Researcher: The target, a DUF4154 domain-containing protein from Burkholderiales, offers a site where greasy helix faces lie among charged side chains. How does a 64-residue minibinder cover the first while accommodating the second?

The target sequence is: MTAPLLDRRRLLLAALGAASAGARAAADDGPGVEYQVKAAFVCKFGNYIDWPPQALGAAGDPFRIGVLASAAVAEEFRRTGAAASVAGRQIEVRKLARGDSPDGLQLVFVSKAMSAHAAELLAALQGRPVLTVTEFDRGGTTGMINFVVVEDKVRFDILLPTLAQSGLKISVRLLGVARRVEGART

The starting binder is: MTFKEKNEMILQVMPDMDKVEVDNEEEMFEELKKIVKRVEPDWSDEQVEKEAERLMKLDKEYNG

Computed backbone of the complex, before any changes:
């Protein structure tokens, strides 16, 4: 009489190994809690902007977010955006590649990983009514809103002169949430 | 506190900031103090008030 315990143990170890590998792979490939938090903020920011009518496109058009980041980060923005709205509009997320046109977008997010490739995109958007959001750690040019992580909290800085040049007006309520608000030159 | 728990507090401020416009400068100032205190709970009332005053000045300068 063969012991069924031996066969079941080998099968269970193989099944557990496969399940564990799948769980670890999924966790390793995900953007993590930090990008879940940042996506939640980005999907709310547009509700604190006074948009010129021409900036939003036709009535019924979606609010379009361009994401210059990894596919995993872009997918997190899609998942978060599916449960949110801006200015009464559904959120449409477009993953951008380097050199893609930013035409038709209301908001552009540039990840830290793409910071070396951001200058052309940010320059193309300067003065246009498109909200630019970055997460750059070093000096140099950022978007109008720049994420920073301080003591494990996602905070953000706001650069008002850049917003002013774009024709966007930002609610003082959102200024109150910011870590730093950089104002006029004087 | 975990990273997620620390950030839940700040994210919850965003939904609590209703989209309702406030026409009164004094009423907006009081609301702004509440917002600043929620994101900086360890600040004194004086620190909160000074920041809210600064932000009201920037809002006026930037938005006319």
């Amino acid at each position: 009489m063969t012991a069924p315990l031996l066969d079941r143990r080998r099968l269970l170890l193989a099944a557990l190994g496969a399940a564990s590998a799948g769980a670890r792979a999924a966790a390793d490939d995900g953007p993590g809690v930090e990008y879940q938090v940042k996506a939640a903020f980005v999907c709310k920011f547009g509700n604190y902007i006074d948009w010129p009518p021409q900036a939003l496109g036709a009535a019924g058009d979606p609010f379009r977010i361009g994401v210059l980041a990894s596919a995993a980060v872009a997918e997190e923005f899609r998942r978060t955006g599916a449960a949110a709205s801006v200015a009464g509009r559904q959120i449409e997320v477009r993953k951008l590649a380097r050199g893609d046109s930013p035409d038709g977008l209301q908001l552009v997010f540039v990840s830290k990983a793409m910071s070396a490739h951001a200058a052309e995109l940010l320059a193309a958007l300067q003065g246009r009514p498109v909200l630019t959001v970055t997460e750059f750690d070093r000096g140099g040019t950022t978007g109008m809103i720049n994420f920073v992580v301080v003591e494990d909290k996602v905070r953000f800085d706001i650069l008002l002169p850049t917003l002013a040049q774009s024709g966007l007006k930002i609610s003082v309520r959102l200024l109150g949430v910011a870590r730093r608000v950089e104002g006029a030159r004087t | 506190m975990t990273f997620k728990e620390k950030n839940e507090m700040i994210l919850q401020v965003m939904p609590d900031m209703d989209k309702v416009e406030v026409d009164n400068e004094e009423e907006m100032f009081e609301e702004l103090k509440k917002i600043v205190k929620r994101v900086e709970p360890d600040w004194s009332d004086e620190q909160v008030e000074k920041e809210a005053e600064r932000l009201m000045k920037l809002d006026k300068e930037y938005n006319g």

Modeller: Its first helix lies across target Phe41 and Tyr48, its second meets Arg173 and Val177, and its third reaches Leu160. Every structure and binding outcome here is computed, not measured. Each trial is compared with the parent, the best design up to that point.

Researcher: The first trial changes binder Asn7 to Ser and Glu40 to Asp. Asn7 touches target Val37, Lys153 and Val154 and hydrogen-bonds to the backbone of Asp152 and Val154, while Glu40 forms a salt bridge with Arg155. How does affinity change?

Modeller: Predicted affinity rises, so this becomes the parent. Ser7 keeps both valine contacts and the Val154 hydrogen bond, and Asp40 keeps the salt bridge. Binder Phe3 and Lys6 now reach Lys153. Shorter side chains may let the first helix settle closer, but neither substitution can be credited alone.

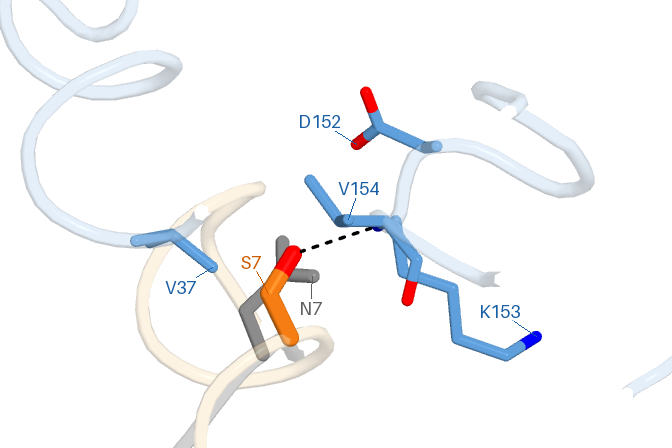
Asn7 to Ser near target Val37, Asp152, Lys153 and Val154, with the old side chain gray, the new one orange and target residues blue. Dashes in these pictures mark polar contacts in a single prediction; the discussion ignores those that don't recur across predictions.

Researcher: Binder Leu55, in the third helix, rests against target Leu175 and Val181. With Leu55 to Arg, is binding up, down or flat?

Modeller: Flat, by prediction, and the parent stays. Arginine still touches Val181 and hydrogen-bonds to the backbone of Leu175, Ala178 and Arg179. Those bonds may only repay the cost of drawing a charged group out of water.

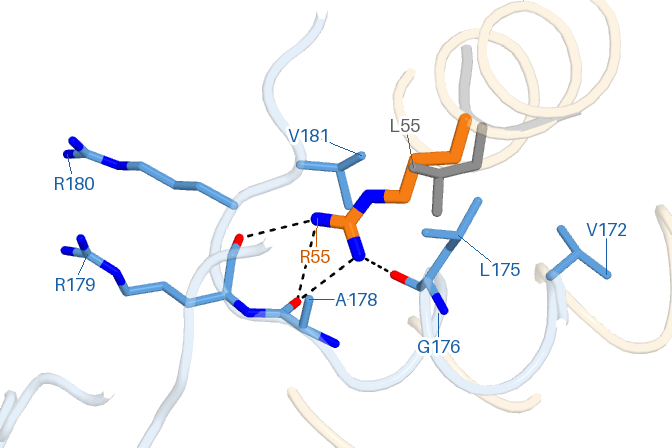
Leu55 to Arg beside target Leu175, Ala178, Arg179 and Val181.

Researcher: Give me a call on Met14 to His with Leu55 to Met. Binder Met14, in the first helix, nestles among target Phe41, Lys44, Phe45, Tyr48 and Val177, and Leu55 has the same two neighbours as before.

Modeller: Cut; predicted binding is far worse. His14 finds no stable contact, whereas Met55 keeps both neighbours. I suspect the rigid, polar ring suits this aromatic patch poorly, though the substitutions are not separated.

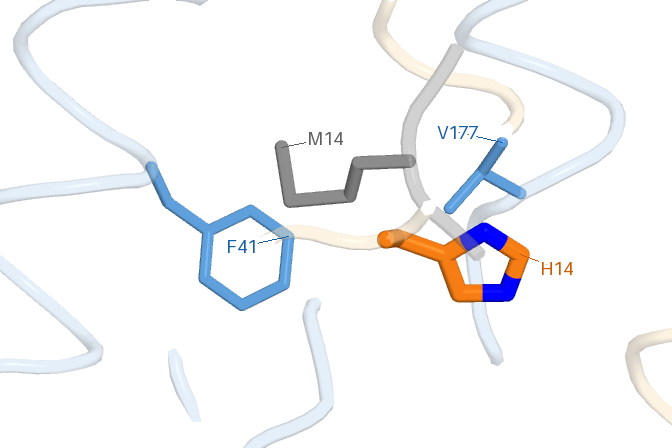
Met14 to His near target Phe41 and Val177, with the old binder laid onto the new pose.

Researcher: Binder Ile35, in the second helix, covers target Arg173, Gly176 and Val177. What does Ile35 to Leu do to the complex?

Modeller: It weakens the modelled complex. Leucine keeps Arg173 and Gly176 but misses Val177. The two residues are isomers, so the position of the branch probably matters.

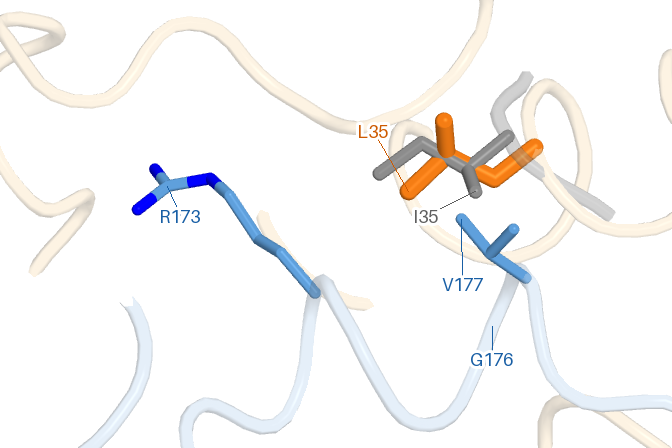
Ile35 to Leu against target Arg173, Gly176 and Val177.

Researcher: Binder Glu8, in the first helix, has no lasting contact with the target. How does Glu8 to Gln compare with the parent?

Modeller: It is predicted to bind more tightly and becomes the new parent. Gln8 makes no lasting contact either. Elsewhere, binder Met17 gains contacts with target Arg173 and Val177 and a backbone hydrogen bond to Arg173, while Met14 loses Val177. Removing a negative charge may act indirectly, but the contacts do not show how.

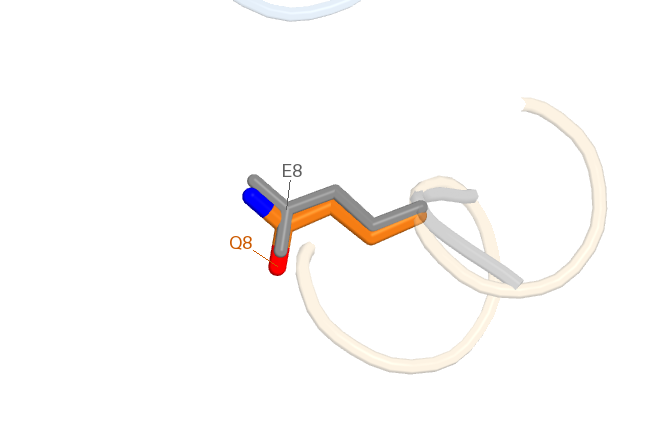
Glu8 to Gln, with no target residue close enough to draw.

Researcher: Binder Lys4, early in the first helix, touches target Val33. How does Lys4 to Tyr affect recognition?

Modeller: Predicted recognition suffers. Tyrosine reaches Val37 as well as Val33, but binder Met17 loses its hold on Arg173 and Val177. The bulky ring may nudge the helix, so a local gain costs something farther along.

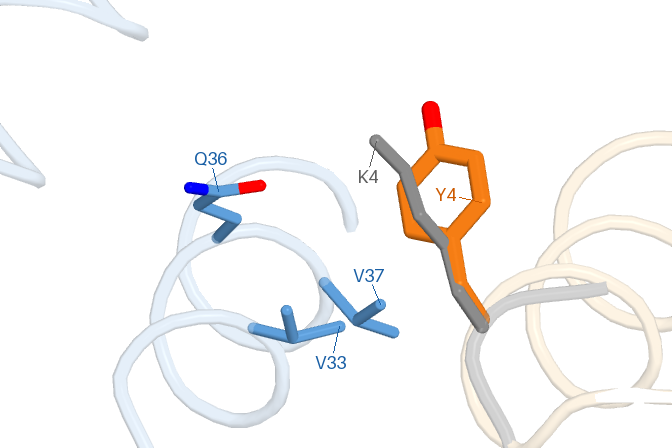
Lys4 to Tyr beside target Val33, Gln36 and Val37.

Researcher: Take Glu21 to Gln with Met28 to Arg. Binder Glu21, in a loop, only grazes target Arg173, while Met28, in the second helix, lies against Val172 and Arg173. What happens to affinity?

Modeller: Predicted affinity falls. Gln21 hydrogen-bonds to target Ser171, but Arg28 merely brushes Val172. The pair sacrifices nonpolar contact and makes the binder more positive near Arg173, and either effect could contribute.

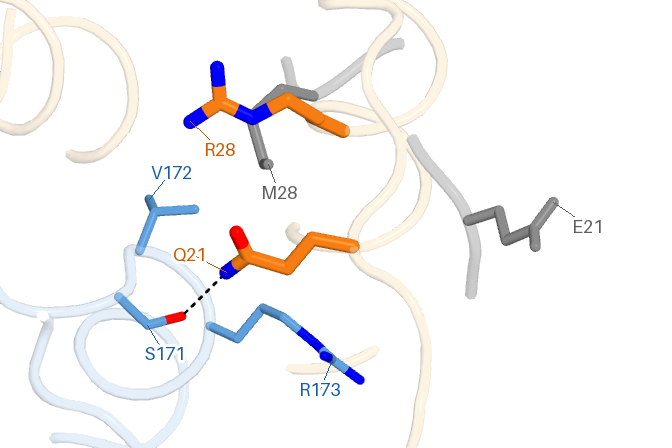
Met28 to Arg and Glu21 to Gln near target Ser171, Val172 and Arg173.

Researcher: Binder Asp18, in the first helix, touches and hydrogen-bonds to target Tyr48. Arg54, in the third, bonds to the backbone of Val181. Which way does binding go with Asp18 to Tyr and Arg54 to Val?

Modeller: Down, in the prediction. Tyr18 lies against Asn47 and Tyr48 without the hydrogen bond, and Val54 makes no steady contact. Two polar links disappear, and the new ring apparently cannot compensate, although the blame cannot be divided.

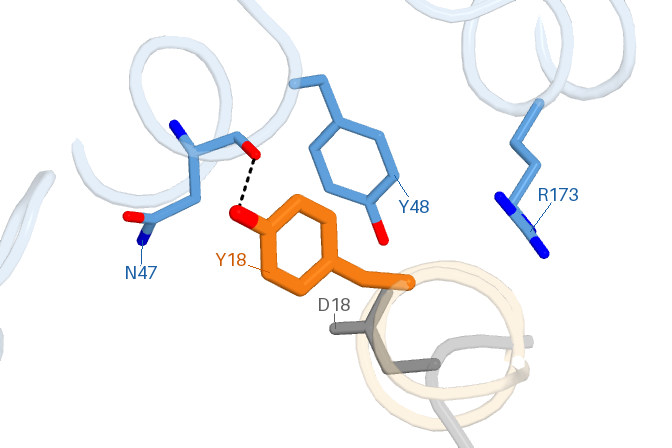
Asp18 to Tyr near target Asn47, Tyr48 and Arg173.

Researcher: Binder Phe3, in the first helix, spreads over target Val33, Glu34, Val149, Asp152, Lys153 and Val154. Is Phe3 to Met one to keep or cut?

Modeller: I am indifferent; predicted binding is level, so Phe3 stays. Methionine retains only Glu34, Asp152 and Val154. Binder Lys6 trades its Asp152 salt bridge for a hydrogen bond to the backbone of Glu151. This end of the interface seems able to adjust.

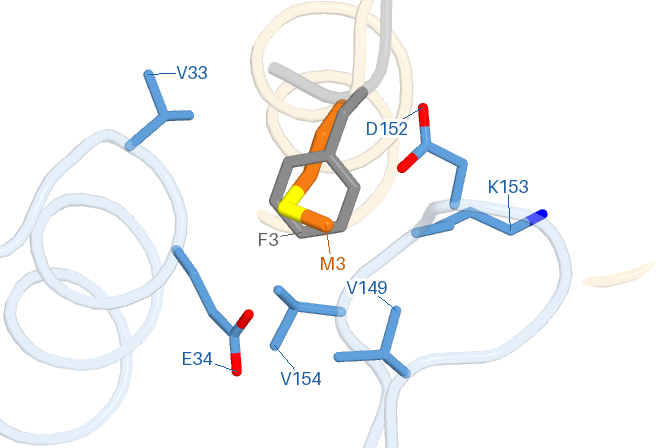
Phe3 to Met among target Val33, Glu34, Val149, Asp152, Lys153 and Val154.

Researcher: Binder Ile10, in the same helix, meets target Phe41, Lys153 and Arg155. What does Ile10 to Met do to the strength of the complex?

Modeller: It is predicted to weaken it greatly. Methionine keeps Lys153 and Arg155 but loses Phe41, and the backbone hydrogen bonds from binder Met14 to Tyr48 and Met17 to Arg173 vanish. Isoleucine's compact branch probably seats the helix on Phe41 in a way a flexible chain cannot.

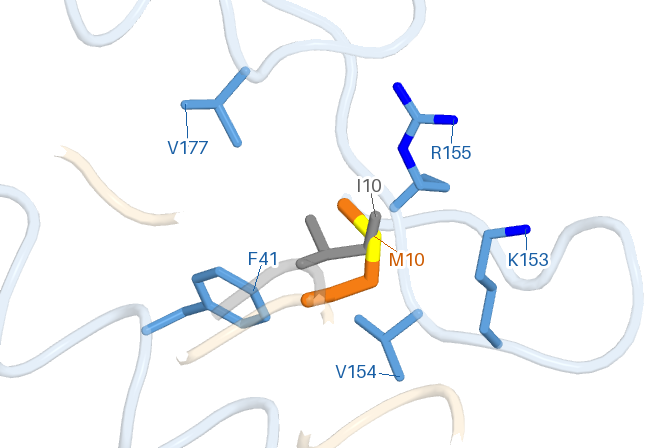
Ile10 to Met near target Phe41, Lys153 and Arg155.

Researcher: Binder Val39, at the end of the second helix, touches target Val177. How does Val39 to His bind relative to the parent?

Modeller: Far more weakly, the prediction says. His39 still touches Val177 and adds a backbone hydrogen bond with Arg155, but the pose shifts. Binder Lys6 loses its salt bridge to Asp152, and Ser7 its bond to Val154. The ring may be too large for this spot.

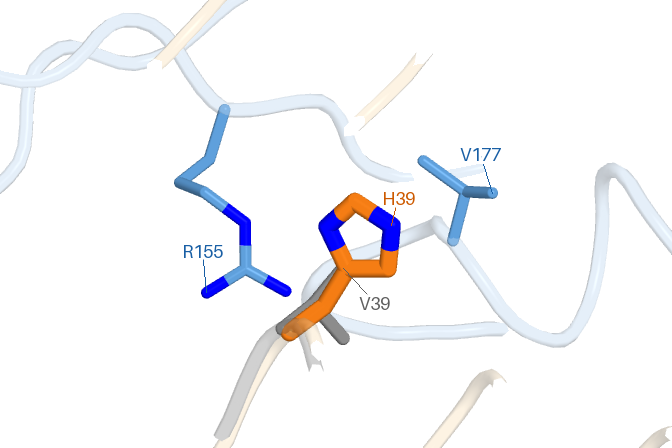
Val39 to His near target Arg155 and Val177, with the old binder laid onto the new pose.

Researcher: Back at binder Leu55, against target Leu175 and Val181, what is the effect of Leu55 to Phe on recognition?

Modeller: Predicted recognition looks essentially the same, and leucine stays. The ring keeps both contacts and adds Gly176, which binder Val36 gives up. Since arginine is also tolerated, this position probably has room to spare.

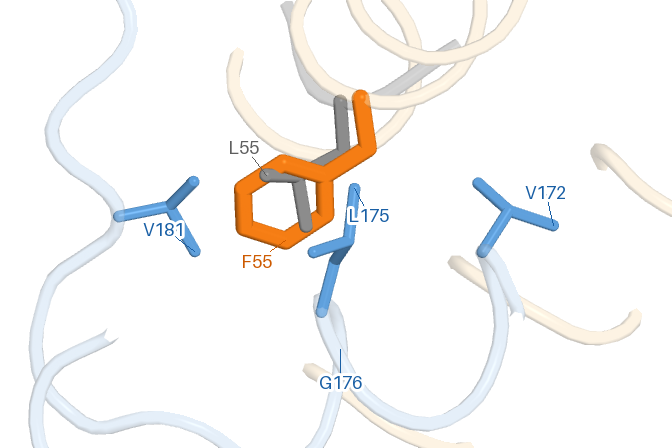
Leu55 to Phe beside target Leu175, Gly176 and Val181.

Researcher: Consider Leu11 to Ile with Val39 to Ile. Binder Leu11, in the first helix, contacts target Ala40, Phe41 and Lys44, and Val39 sits against Val177. How does affinity respond?

Modeller: Predicted affinity falls steeply. Ile11 loses Ala40, Ile39 keeps Val177, and binder Met17 and Asp18 lose their hydrogen bonds to Arg173 and Tyr48. Altered branching at 11 or added bulk at 39 could be responsible.

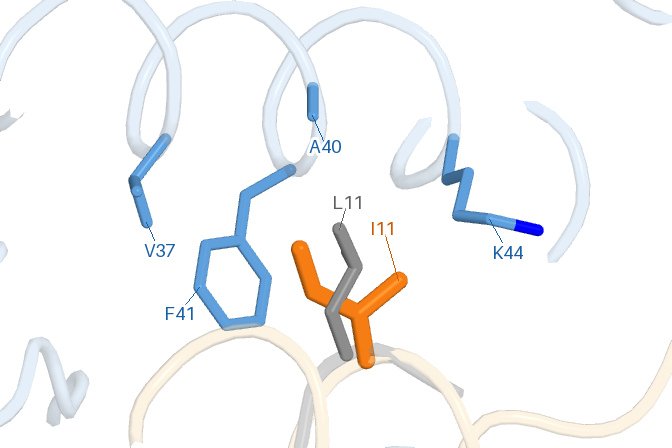
Leu11 to Ile near target Val37, Ala40, Phe41 and Lys44, with the old binder laid onto the new pose.

Researcher: And Val39 to Leu alone, at that same contact with target Val177: up, down or flat?

Modeller: Sharply down, as computed. Leu39 keeps the contact, but binder Met17 loses Val177 and its bond to Arg173, and Met14 loses Leu174. Leucine is nonpolar like valine, so excess size is the likeliest explanation, and it fits the histidine and isoleucine variants too.

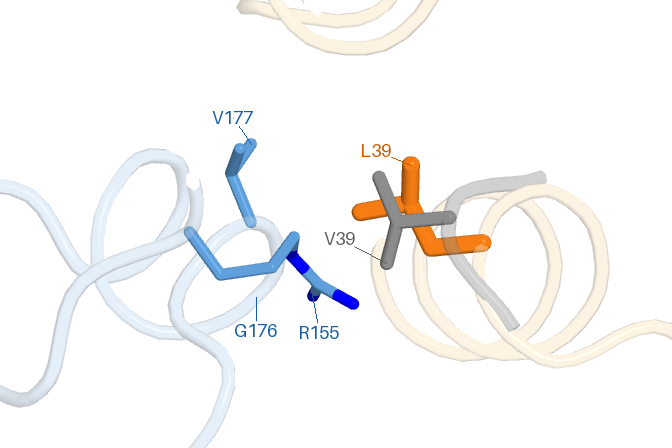
Val39 to Leu near target Arg155, Gly176 and Val177.

Researcher: Binder Met1, at the tip of the chain, makes no stable contact with the target. What is your call on Met1 to Ile?

Modeller: Cut; predicted binding worsens greatly. Ile1 makes no stable contact either. Binder Met17 loses its bond to Arg173 and Asp18 its close contact with Tyr48, but nothing local explains so large a drop.

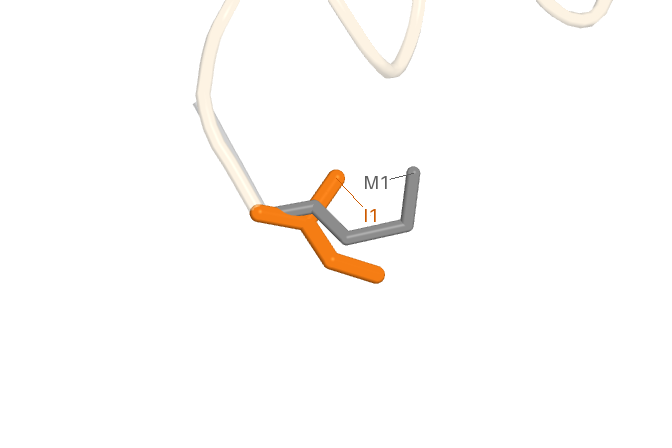
Met1 to Ile, with no target residue near enough to draw.

Researcher: Which design comes out best overall?

Modeller: The one carrying Asn7 to Ser, Glu8 to Gln and Glu40 to Asp. It is predicted to bind far better than the start, with a confidently modelled interface.

Its sequence is: MTFKEKSQMILQVMPDMDKVEVDNEEEMFEELKKIVKRVDPDWSDEQVEKEAERLMKLDKEYNG

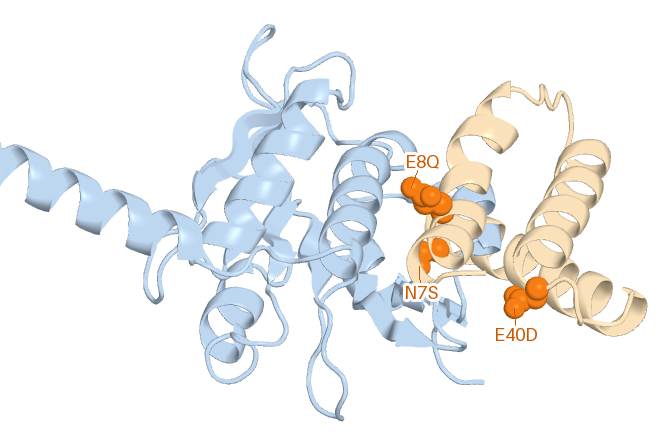
The final complex, with the target pale blue, the binder pale orange and the side chains that differ from the start as orange spheres.

Researcher: So what does this target want from a binder?

Modeller: The predictions favor closely fitted nonpolar side chains at the centre: binder Ile10, Leu11 and Met14 around target Phe41, and Met17, Ile35 and a small Val39 around Val177. Shape matters most clearly at 10, 35 and 39, where even nonpolar replacements fare worse. The evidence for 11, 14 and a nonpolar 28 comes from paired substitutions.

Around that centre, they favor the pairing of short Ser7, bonded to target Val154, with Asp40, facing Arg155, and neutral glutamine at 8. The best design also keeps hydrogen bonds from binder Met17 to Arg173, Asp18 to Tyr48 and Arg54 to Val181. Position 3 accepts methionine, and 55 accepts arginine or phenylalanine, without predicted gain.

They argue against enlarging 39, placing tyrosine at 4, or assuming that a residue away from the interface, such as Met1, is free to change. An added contact is no guarantee of tighter predicted binding when it disturbs those already there.